The target is the transcription regulator PadR N-terminal domain-containing protein from Atribacterota.

Target sequence: MTNTVQNFPSGRPGVQRILEPILLLFLTEKPSYGYELLERIRNVIPGWEEPDVGALYRFLRRLEKEQLLISNWSVEKIGPARRVYHITECGKKYLQLWMERLEKNRQLIDSILDHYKKIDISKTPKN

Starting minibinder sequence: PSPEFRRAVRRRIRRAARRHPSPDPAKAAQALADAVLADYPPSERDDVNDLIIDAIDEAAANGDPGFFFSSLSQ

This is the structural model for those sequences.
């Protein structure tokens, strides 16, 4: 698979592209392990098309390989040892680029919807 | 890690995965990981964790809807 700068942050073919910035966004708020992260997203983003669990861990592993995340084992004395993910400074920069792209897309969507709102359907030709 | 270690860990994972599926595959996957990792010392956790993630990914790729695959009905 060839990955170029021009494809970033437009995403990679065949994957849920929005998942990467979503994971980075919630890890910016606080570190989390896999299941906890998914629960946090479910509670905040209604209507989000949830990935399967394999995809979640594949994205976390890939983001860590790209040095956008790091992980370590929890040091808490109570409960099971869990792999906790942390966003890196590179991850924060990557997230910023994604947010800038999303803002441009939001502006396009707003323009389309604003134009629709100006169309008075009572004045359009009737069938 | 050795082929024998990997085989032993995979066998342990399969044993844990034979538990009945959860309505929430992500919760089930975390419970599996918790159970398996408890059997291994910290020095082995990175290797064991990688094998757990590989197993979760493989199950999802094979369409295992009861344990590792998200359902539209969730």
């Amino acid at each position: 698979m060839t990955n170029t700068v021009q494809n970033f942050p437009s995403g990679r073919p065949g994957v849920q592209r929005i998942l990467e910035p979503i994971l980075l966004l919630f890890l910016t708020e606080k570190p989390s392990y896999g299941y906890e992260l998914l629960e946090r997203i479910r509670n905040v983003i209604p209507g989000w098309e949830e990935p399967d669990v394999g995809a979640l861990y594949r994205f976390l592993r890939r983001l860590e390989k790209e040095q956008l995340l790091i992980s370590n084992w929890s040091v808490e004395k109570i409960g099971p040892a869990r792999r906790v993910y942390h966003i890196t400074e590179c991850g924060k920069k990557y997230l910023q680029l994604w947010m800038e792209r999303l803002e441009k897309n939001r502006q396009l969507i707003d323009s389309i919807l604003d134009h629709y709102k100006k169309i008075d359907i009572s004045k359009t030709p009737k069938n | 890690p050795s082929p024998e270690f990997r085989r032993a860990v995979r066998r342990r994972i399969r044993r844990a995965a034979r538990r009945h599926p959860s309505p929430d595959p992500a919760k089930a996957a975390q419970a599996l990981a918790d159970a398996v990792l408890a059997d291994y010392p910290p020095s082995e956790r990175d290797d064991v964790n990688d094998l757990i993630i590989d197993a979760i990914d493989e199950a999802a790729a094979n369409g295992d809807p009861g344990f590792f695959f998200s359902s539209l009905s969730q």

Every structure and every effect on binding described here is inferred by computation, and none has been observed in an experiment.

The variant p.Asn49Trp ranks far lower than the starting design, which is the first incumbent. Asn49, in the binder's third helix, rests against Trp73 on a target strand. An indole could offer more surface there, but this variant has no reliable predicted pose, so contacts cannot explain the drop.

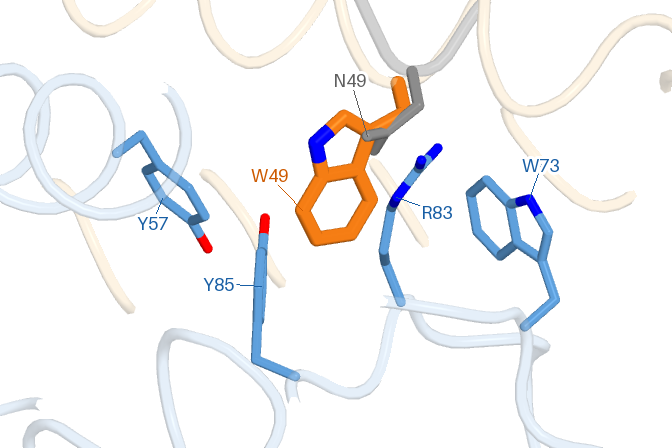
Close-up of p.Asn49Trp overlaid on the earlier pose, with the old side chain gray, the new one orange, and target Tyr57, Trp73, Arg83 and Tyr85 blue. Here and below, any dashes link polar atoms that lie close in one sampled model; the discussion ignores those that don't recur across predictions.

With p.Gln30Met, the design ranks far lower. Gln30, in the binder's second helix, lies against target Tyr33, Tyr35 and Arg82. Methionine has similar reach but no amide, and its complex is uncertain. These neighbours, all with polar tips, may prefer a polar partner.

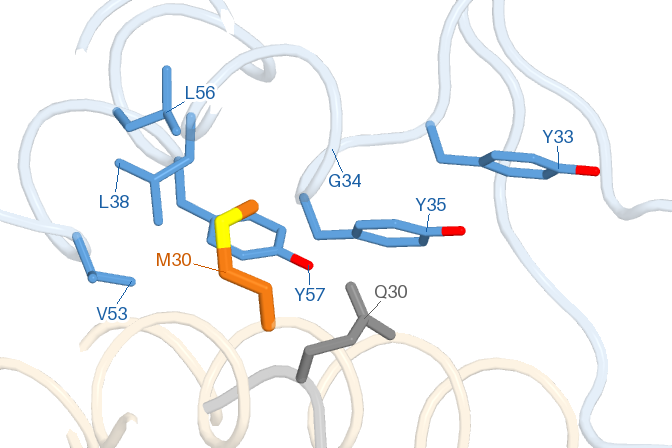
Close-up of p.Gln30Met with target Tyr33, Tyr35, Val53 and Tyr57.

The replacement p.Asp57Trp ranks far lower. Binder Asp57, in the third helix, packs against target Arg58 and forms a salt bridge with it. Tryptophan is neutral and much larger, and may be hard to fit against this target helix, though no dependable pose shows a clash.

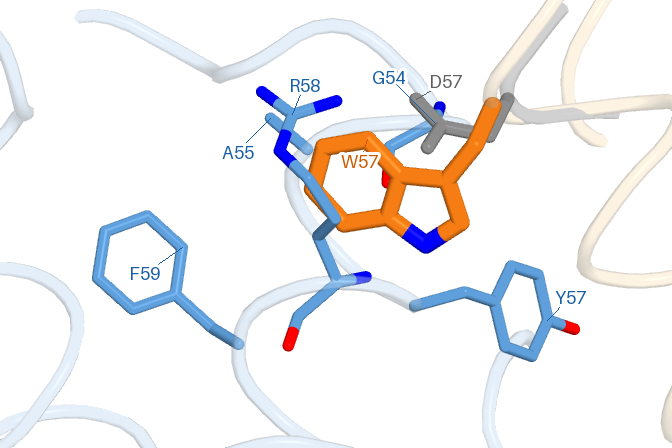
Overlay of p.Asp57Trp on the earlier pose, with target Gly54, Tyr57 and Arg58.

Next, p.Lys27Tyr ranks far lower. Binder Lys27 lies against target Tyr35, a contact that suits lysine's flexible hydrocarbon stem. A rigid ring may adapt less readily, but the variant's placement is too uncertain to tell.

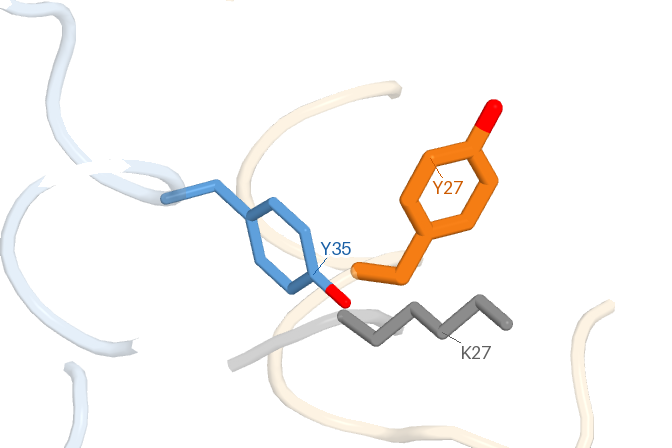
Close-up of p.Lys27Tyr with target Tyr35.

The pair p.Gln30Leu + p.Ser70Asp ranks far lower, with no trustworthy pose. Leucine removes the binder's amide beside target Tyr33, Tyr35 and Arg82, while binder Ser70 is a loop residue without a lasting target contact. The result echoes methionine at 30, although the added charge could also matter.

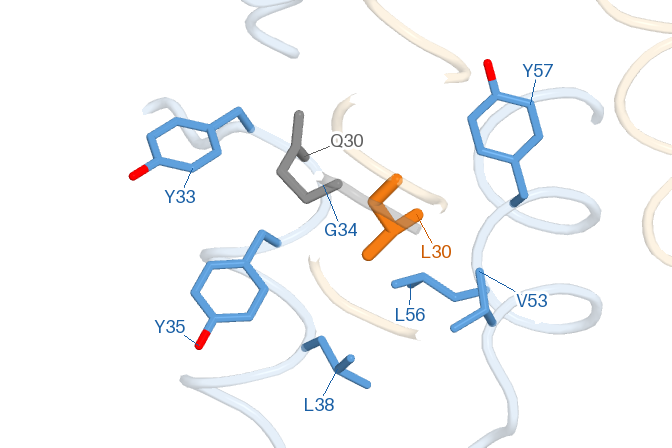
Close-up of p.Gln30Leu with target Tyr33, Tyr35, Val53 and Tyr57.

Combining p.Asn49Val + p.Phe68Leu gives a design that ranks far lower. Valine puts a short, branched group where the binder meets target Trp73. Phe68, in the binder's fourth helix, has no steady target contact, so shrinking it might act through the fold. The complex is unresolved, and the effects cannot be separated.

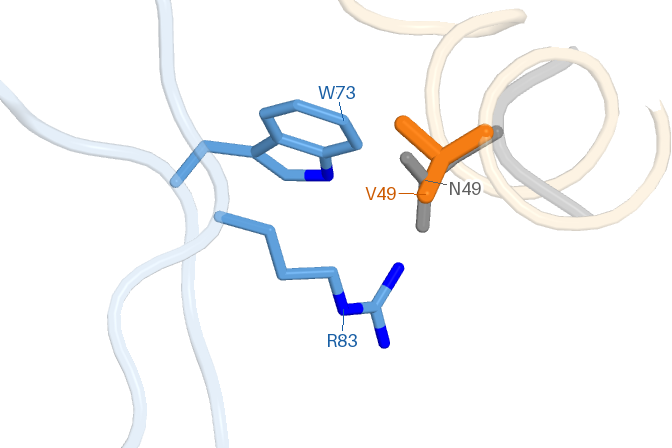
Overlay of p.Asn49Val on the earlier pose, with target Trp73 and Arg83.

The variant p.Lys27Phe + p.Ala29Tyr ranks far lower. It installs rings in the binder's second helix, where Lys27 meets target Tyr35 and Ala29 only grazes target Val53. Crowding is plausible, and tyrosine at 27 fares similarly, but there is no firm pose to confirm it.

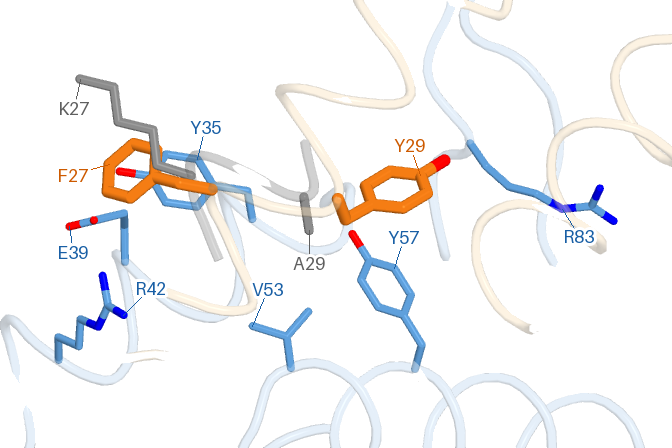
Overlay of p.Lys27Phe + p.Ala29Tyr on the earlier pose, with target Tyr35, Val53 and Tyr57.

With p.Asp46Gln + p.Asn49Leu, the design ranks far lower and has no clear placement. Binder Asp46 hydrogen-bonds to target Trp73 and pairs with target Arg83. Glutamine can form hydrogen bonds but not salt bridges, and leucine removes the neighbouring amide beside Trp73. Either change could be responsible.

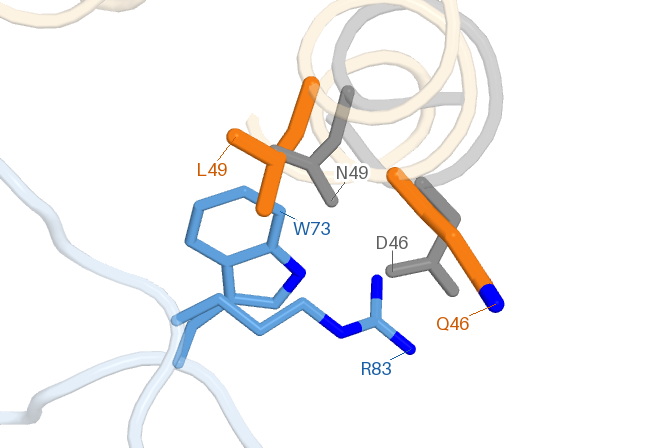
Overlay of p.Asp46Gln + p.Asn49Leu on the earlier pose, with target Trp73 and Arg83.

The combination p.Asp50Ala + p.Phe68Gly ranks far lower, and its docking is uncertain. Binder Asp50 has a backbone hydrogen bond with target Arg61, and alanine removes negative charge near that arginine. Glycine at 68 may separately destabilize the binder's fourth helix.

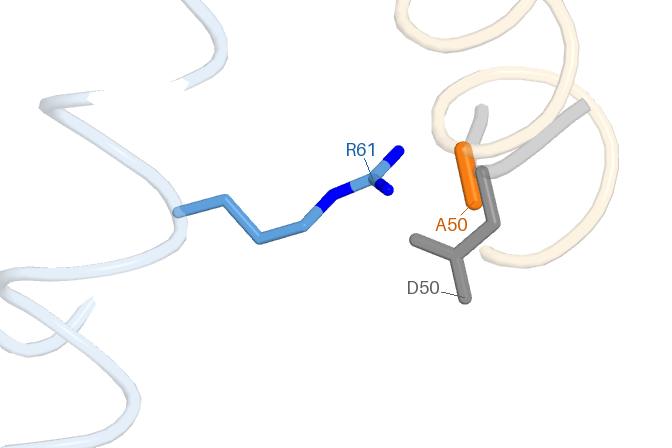
Overlay of p.Asp50Ala on the earlier pose, with target Arg61.

On its own, p.Ala26Val ranks lower. Ala26, in the binder's second helix, sets its methyl group against target Tyr35. Valine is wider and less comfortable in a helix, so space may be limited here, although the model gives no reliable pose.

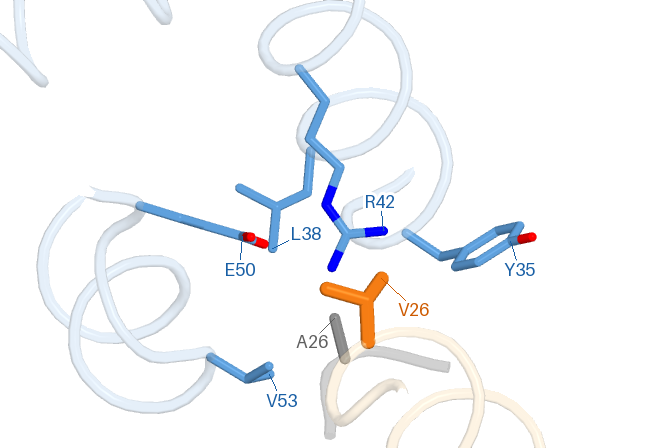
Close-up of p.Ala26Val with target Tyr35, Leu38 and Val53.

The variant p.Asp34Ile + p.Ile53Val ranks far lower. Binder Asp34 touches Pro80 and forms a salt bridge with Arg82 in a target loop, while binder Ile53 packs against target Tyr57 and Arg61. The replacements remove a charge and trim a nonpolar surface. With the complex poorly defined, neither can be singled out.

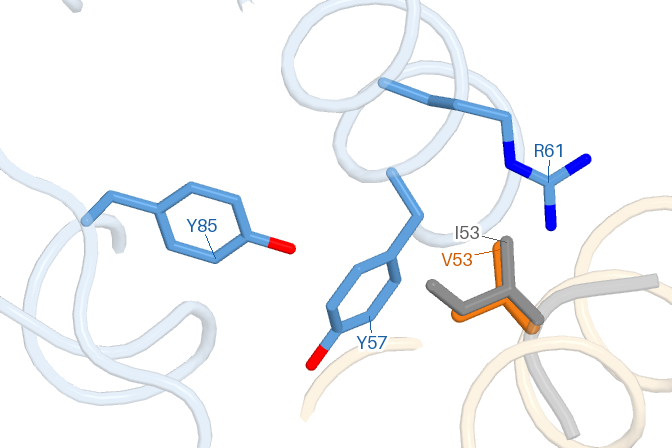
Overlay of p.Ile53Val on the earlier pose, with target Tyr57, Arg61 and Tyr85.

The pair p.Arg45Phe + p.Asp57Glu ranks higher and becomes the incumbent. In the binder's third helix, Phe45 keeps arginine's contacts with target Trp73 and Ala81, offering a ring and removing positive charge from an arginine-rich face. The longer Glu57 still packs against target Arg58, adds target Gly54, and shifts the salt bridge from Arg58 to target Arg61. Target Arg83 also changes partners, from binder Asp46 to Asp50. Either replacement, or both, may account for the gain.

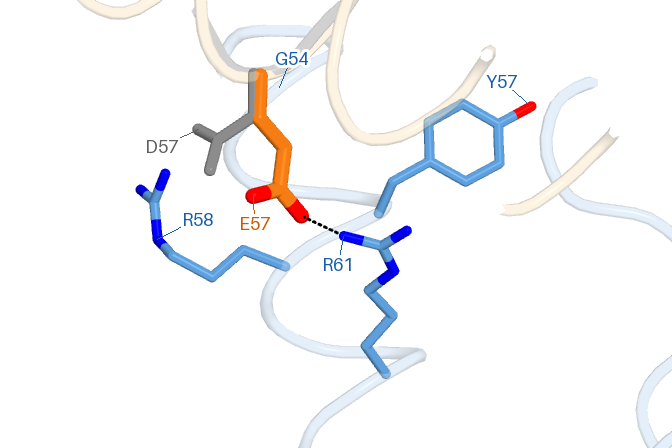
Close-up of p.Asp57Glu with target Gly54, Tyr57, Arg58 and Arg61.

Applied to this incumbent, p.Asn49Trp ranks higher and is carried forward. Where the binder's asparagine touches only target Trp73, the indole also reaches target Tyr57 and Arg83, and the Arg83 salt bridge returns from binder Asp50 to Asp46. A broad ring suits aromatic neighbours and arginine's flat end. The same replacement ranks far lower in the starting design, so its value evidently depends on Phe45, Glu57 or both.

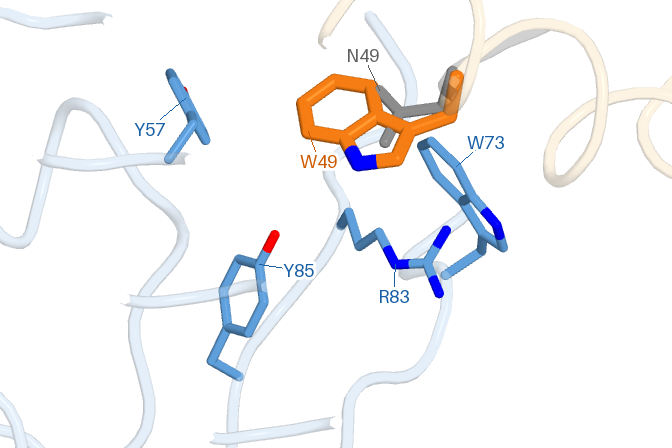
Close-up of p.Asn49Trp with target Tyr57, Trp73, Arg83 and Tyr85.

The replacement p.Asp24Val ranks far lower than the incumbent, with no dependable pose. Asp24, in a binder loop, forms a salt bridge with target Arg42 while lying near the like-charged target Glu39. Valine would remove both attraction and repulsion, which suggests that the attraction, or aspartate's role in shaping the loop, matters more.

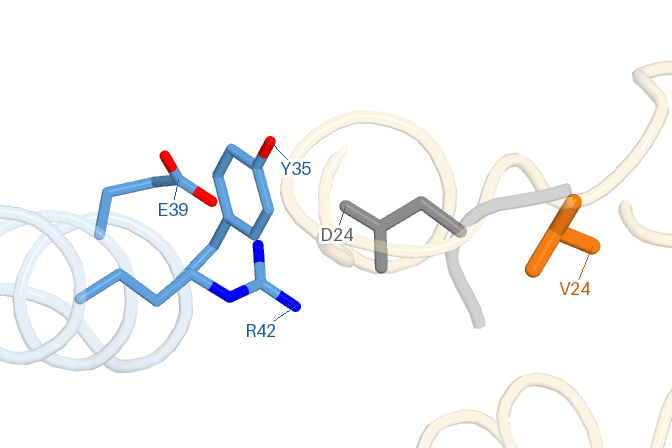
Overlay of p.Asp24Val on the earlier pose, with target Tyr35, Glu39 and Arg42.

With p.Arg19Glu + p.Ala60Thr, the design ranks higher and takes over as incumbent. Binder Ala60, in the third helix, only brushes target Asp52 and Gly54, whereas the somewhat larger, polar threonine packs against them. Position 19, in the binder's first helix, has no steady target contact before or after. The fuller packing may help, but an indirect effect of the charge reversal is also possible.

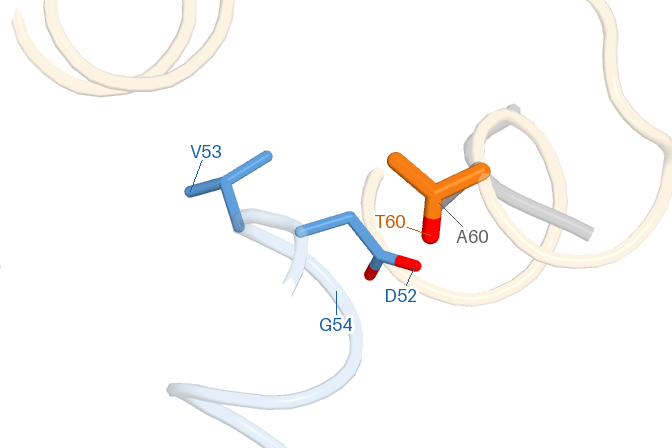
Close-up of p.Ala60Thr with target Asp52, Val53 and Gly54.

The variant p.Ala26Lys + p.Trp49Tyr ranks far lower. Binder Lys26 keeps alanine's contacts with target Tyr35 and Val53, adds target Leu38 and pairs with target Glu50, but brings positive charge near target Arg42. Binder Tyr49 holds target Trp73 and Arg83 but no longer reaches target Tyr57. Elsewhere, binder Asp24, Ala29 and Gln30 lose target Arg42, Val53 and Tyr33 respectively, while binder Glu57 gains a hydrogen bond to the target backbone at Arg58. The new contacts apparently do not repay the disruption.

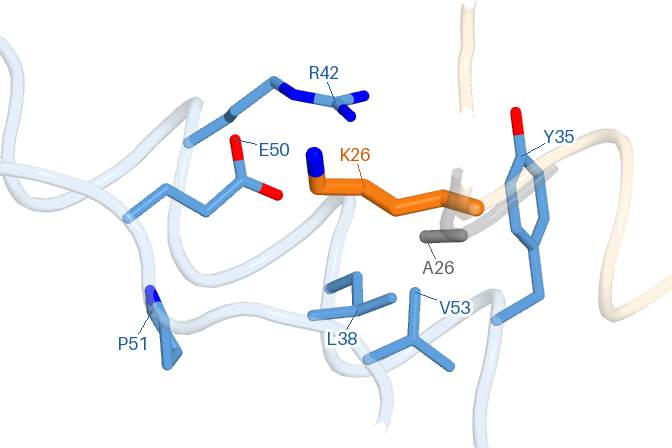
Close-up of p.Ala26Lys with target Tyr35, Leu38, Arg42, Glu50 and Val53.

The pair p.Ala26Gly + p.Glu57Thr ranks about level, so the incumbent stays. Binder Gly26 only skims target Tyr35, Leu38 and Val53, and binder Ala29 loses Val53, but binder Asp24 gains a hydrogen bond to Tyr35. Binder Thr57 keeps the packing against target Gly54 and Arg58 without the salt bridge to target Arg61. That bridge appears dispensable here, unless the changes offset each other.

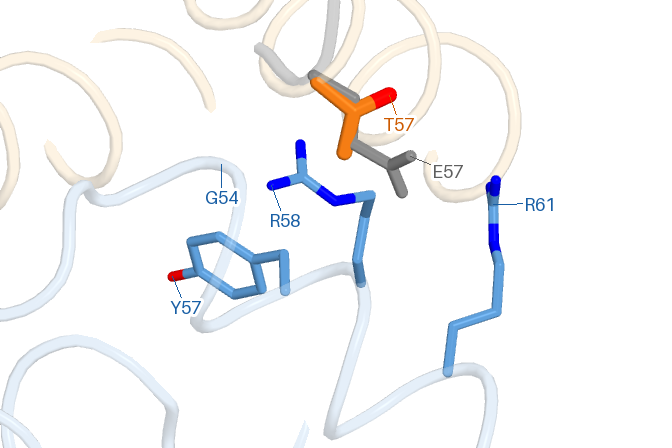
Close-up of p.Glu57Thr with target Gly54, Tyr57, Arg58 and Arg61.

Together, p.Trp49His + p.Thr60Lys rank far lower. Binder His49 still meets target Tyr57, Trp73 and Arg83 and adds a hydrogen bond to Arg83. Binder Lys60 forms a salt bridge with target Asp52 but gives up target Gly54. Binder Asp50 and Glu57 gain bridges to target Arg83 and Arg58, yet Glu57 stops packing against Arg58, and binder Ile56 leaves target Val53 and Tyr57. Extra polar contacts seem a poor exchange for close packing.

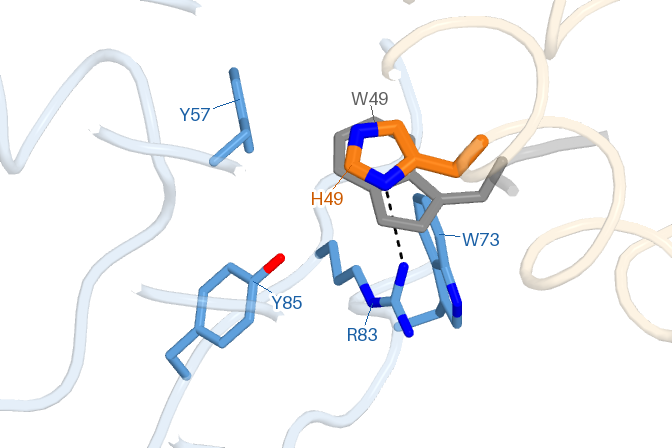
Close-up of p.Trp49His with target Tyr57, Trp73, Arg83 and Tyr85.

The variant p.Gln30Ser + p.Ile56Val ranks far lower and cannot be placed reliably. Both binder side chains get shorter: serine may fall short of target Tyr33, Tyr35 and Arg82, and valine offers less surface to target Val53 and Tyr57. Either loss could explain the result.

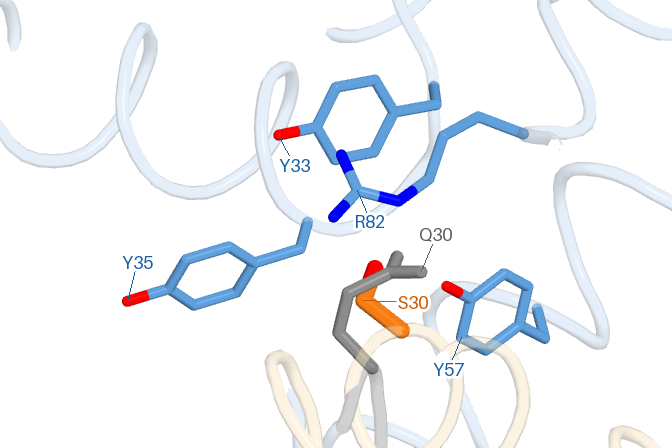
Overlay of p.Gln30Ser on the earlier pose, with target Tyr33, Tyr35, Tyr57 and Arg82.

The best design overall carries p.Arg19Glu + p.Arg45Phe + p.Asn49Trp + p.Asp57Glu + p.Ala60Thr. It ranks far higher than the start, and its interface is predicted with confidence.

Final minibinder sequence: PSPEFRRAVRRRIRRAAREHPSPDPAKAAQALADAVLADYPPSEFDDVWDLIIDAIEEATANGDPGFFFSSLSQ

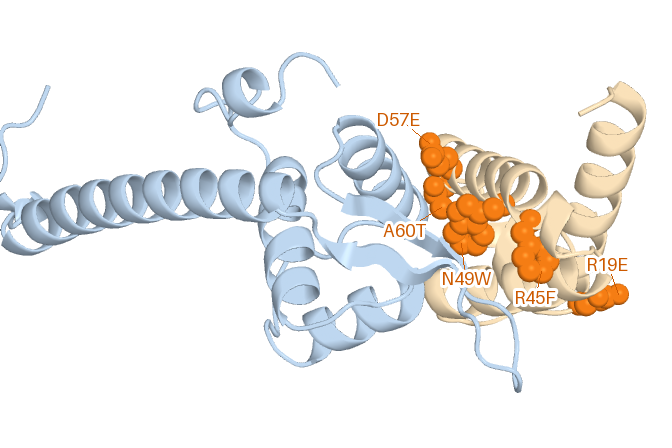
The whole final complex, with the target pale blue, the binder pale orange, and side chains that differ from the start as orange spheres.

Against this target, the predictions favor close packing around its aromatic residues and acidic partners for its arginines. On the binder's third helix, that means Phe45 beside target Trp73, Trp49 spanning target Tyr57, Trp73 and Arg83, and isoleucines at 53 and 56 against Tyr57. Trp49 is favored only with Phe45 and Glu57 already present. Moderate side chains suit binder 57 and 60, near target Gly54. The second helix contributes a small residue at 26, Lys27 and Gln30 around target Tyr35, Ala29 against target Val53, and Leu37 against Trp73.

The favored charge pattern pairs binder Asp24 with target Arg42, Asp34 with Arg82, Asp46 with Arg83, and Asp50, Asp54 and Glu57 with Arg61, although the Glu57 bridge seems optional. The predictions discourage larger residues at binder 26, rings at 27, replacing Gln30, valine at 24 and tryptophan at 57. On evidence from paired replacements only, they also discourage smaller rings at 49, shorter side chains at 53 and 56, and salt bridges gained at the expense of packing.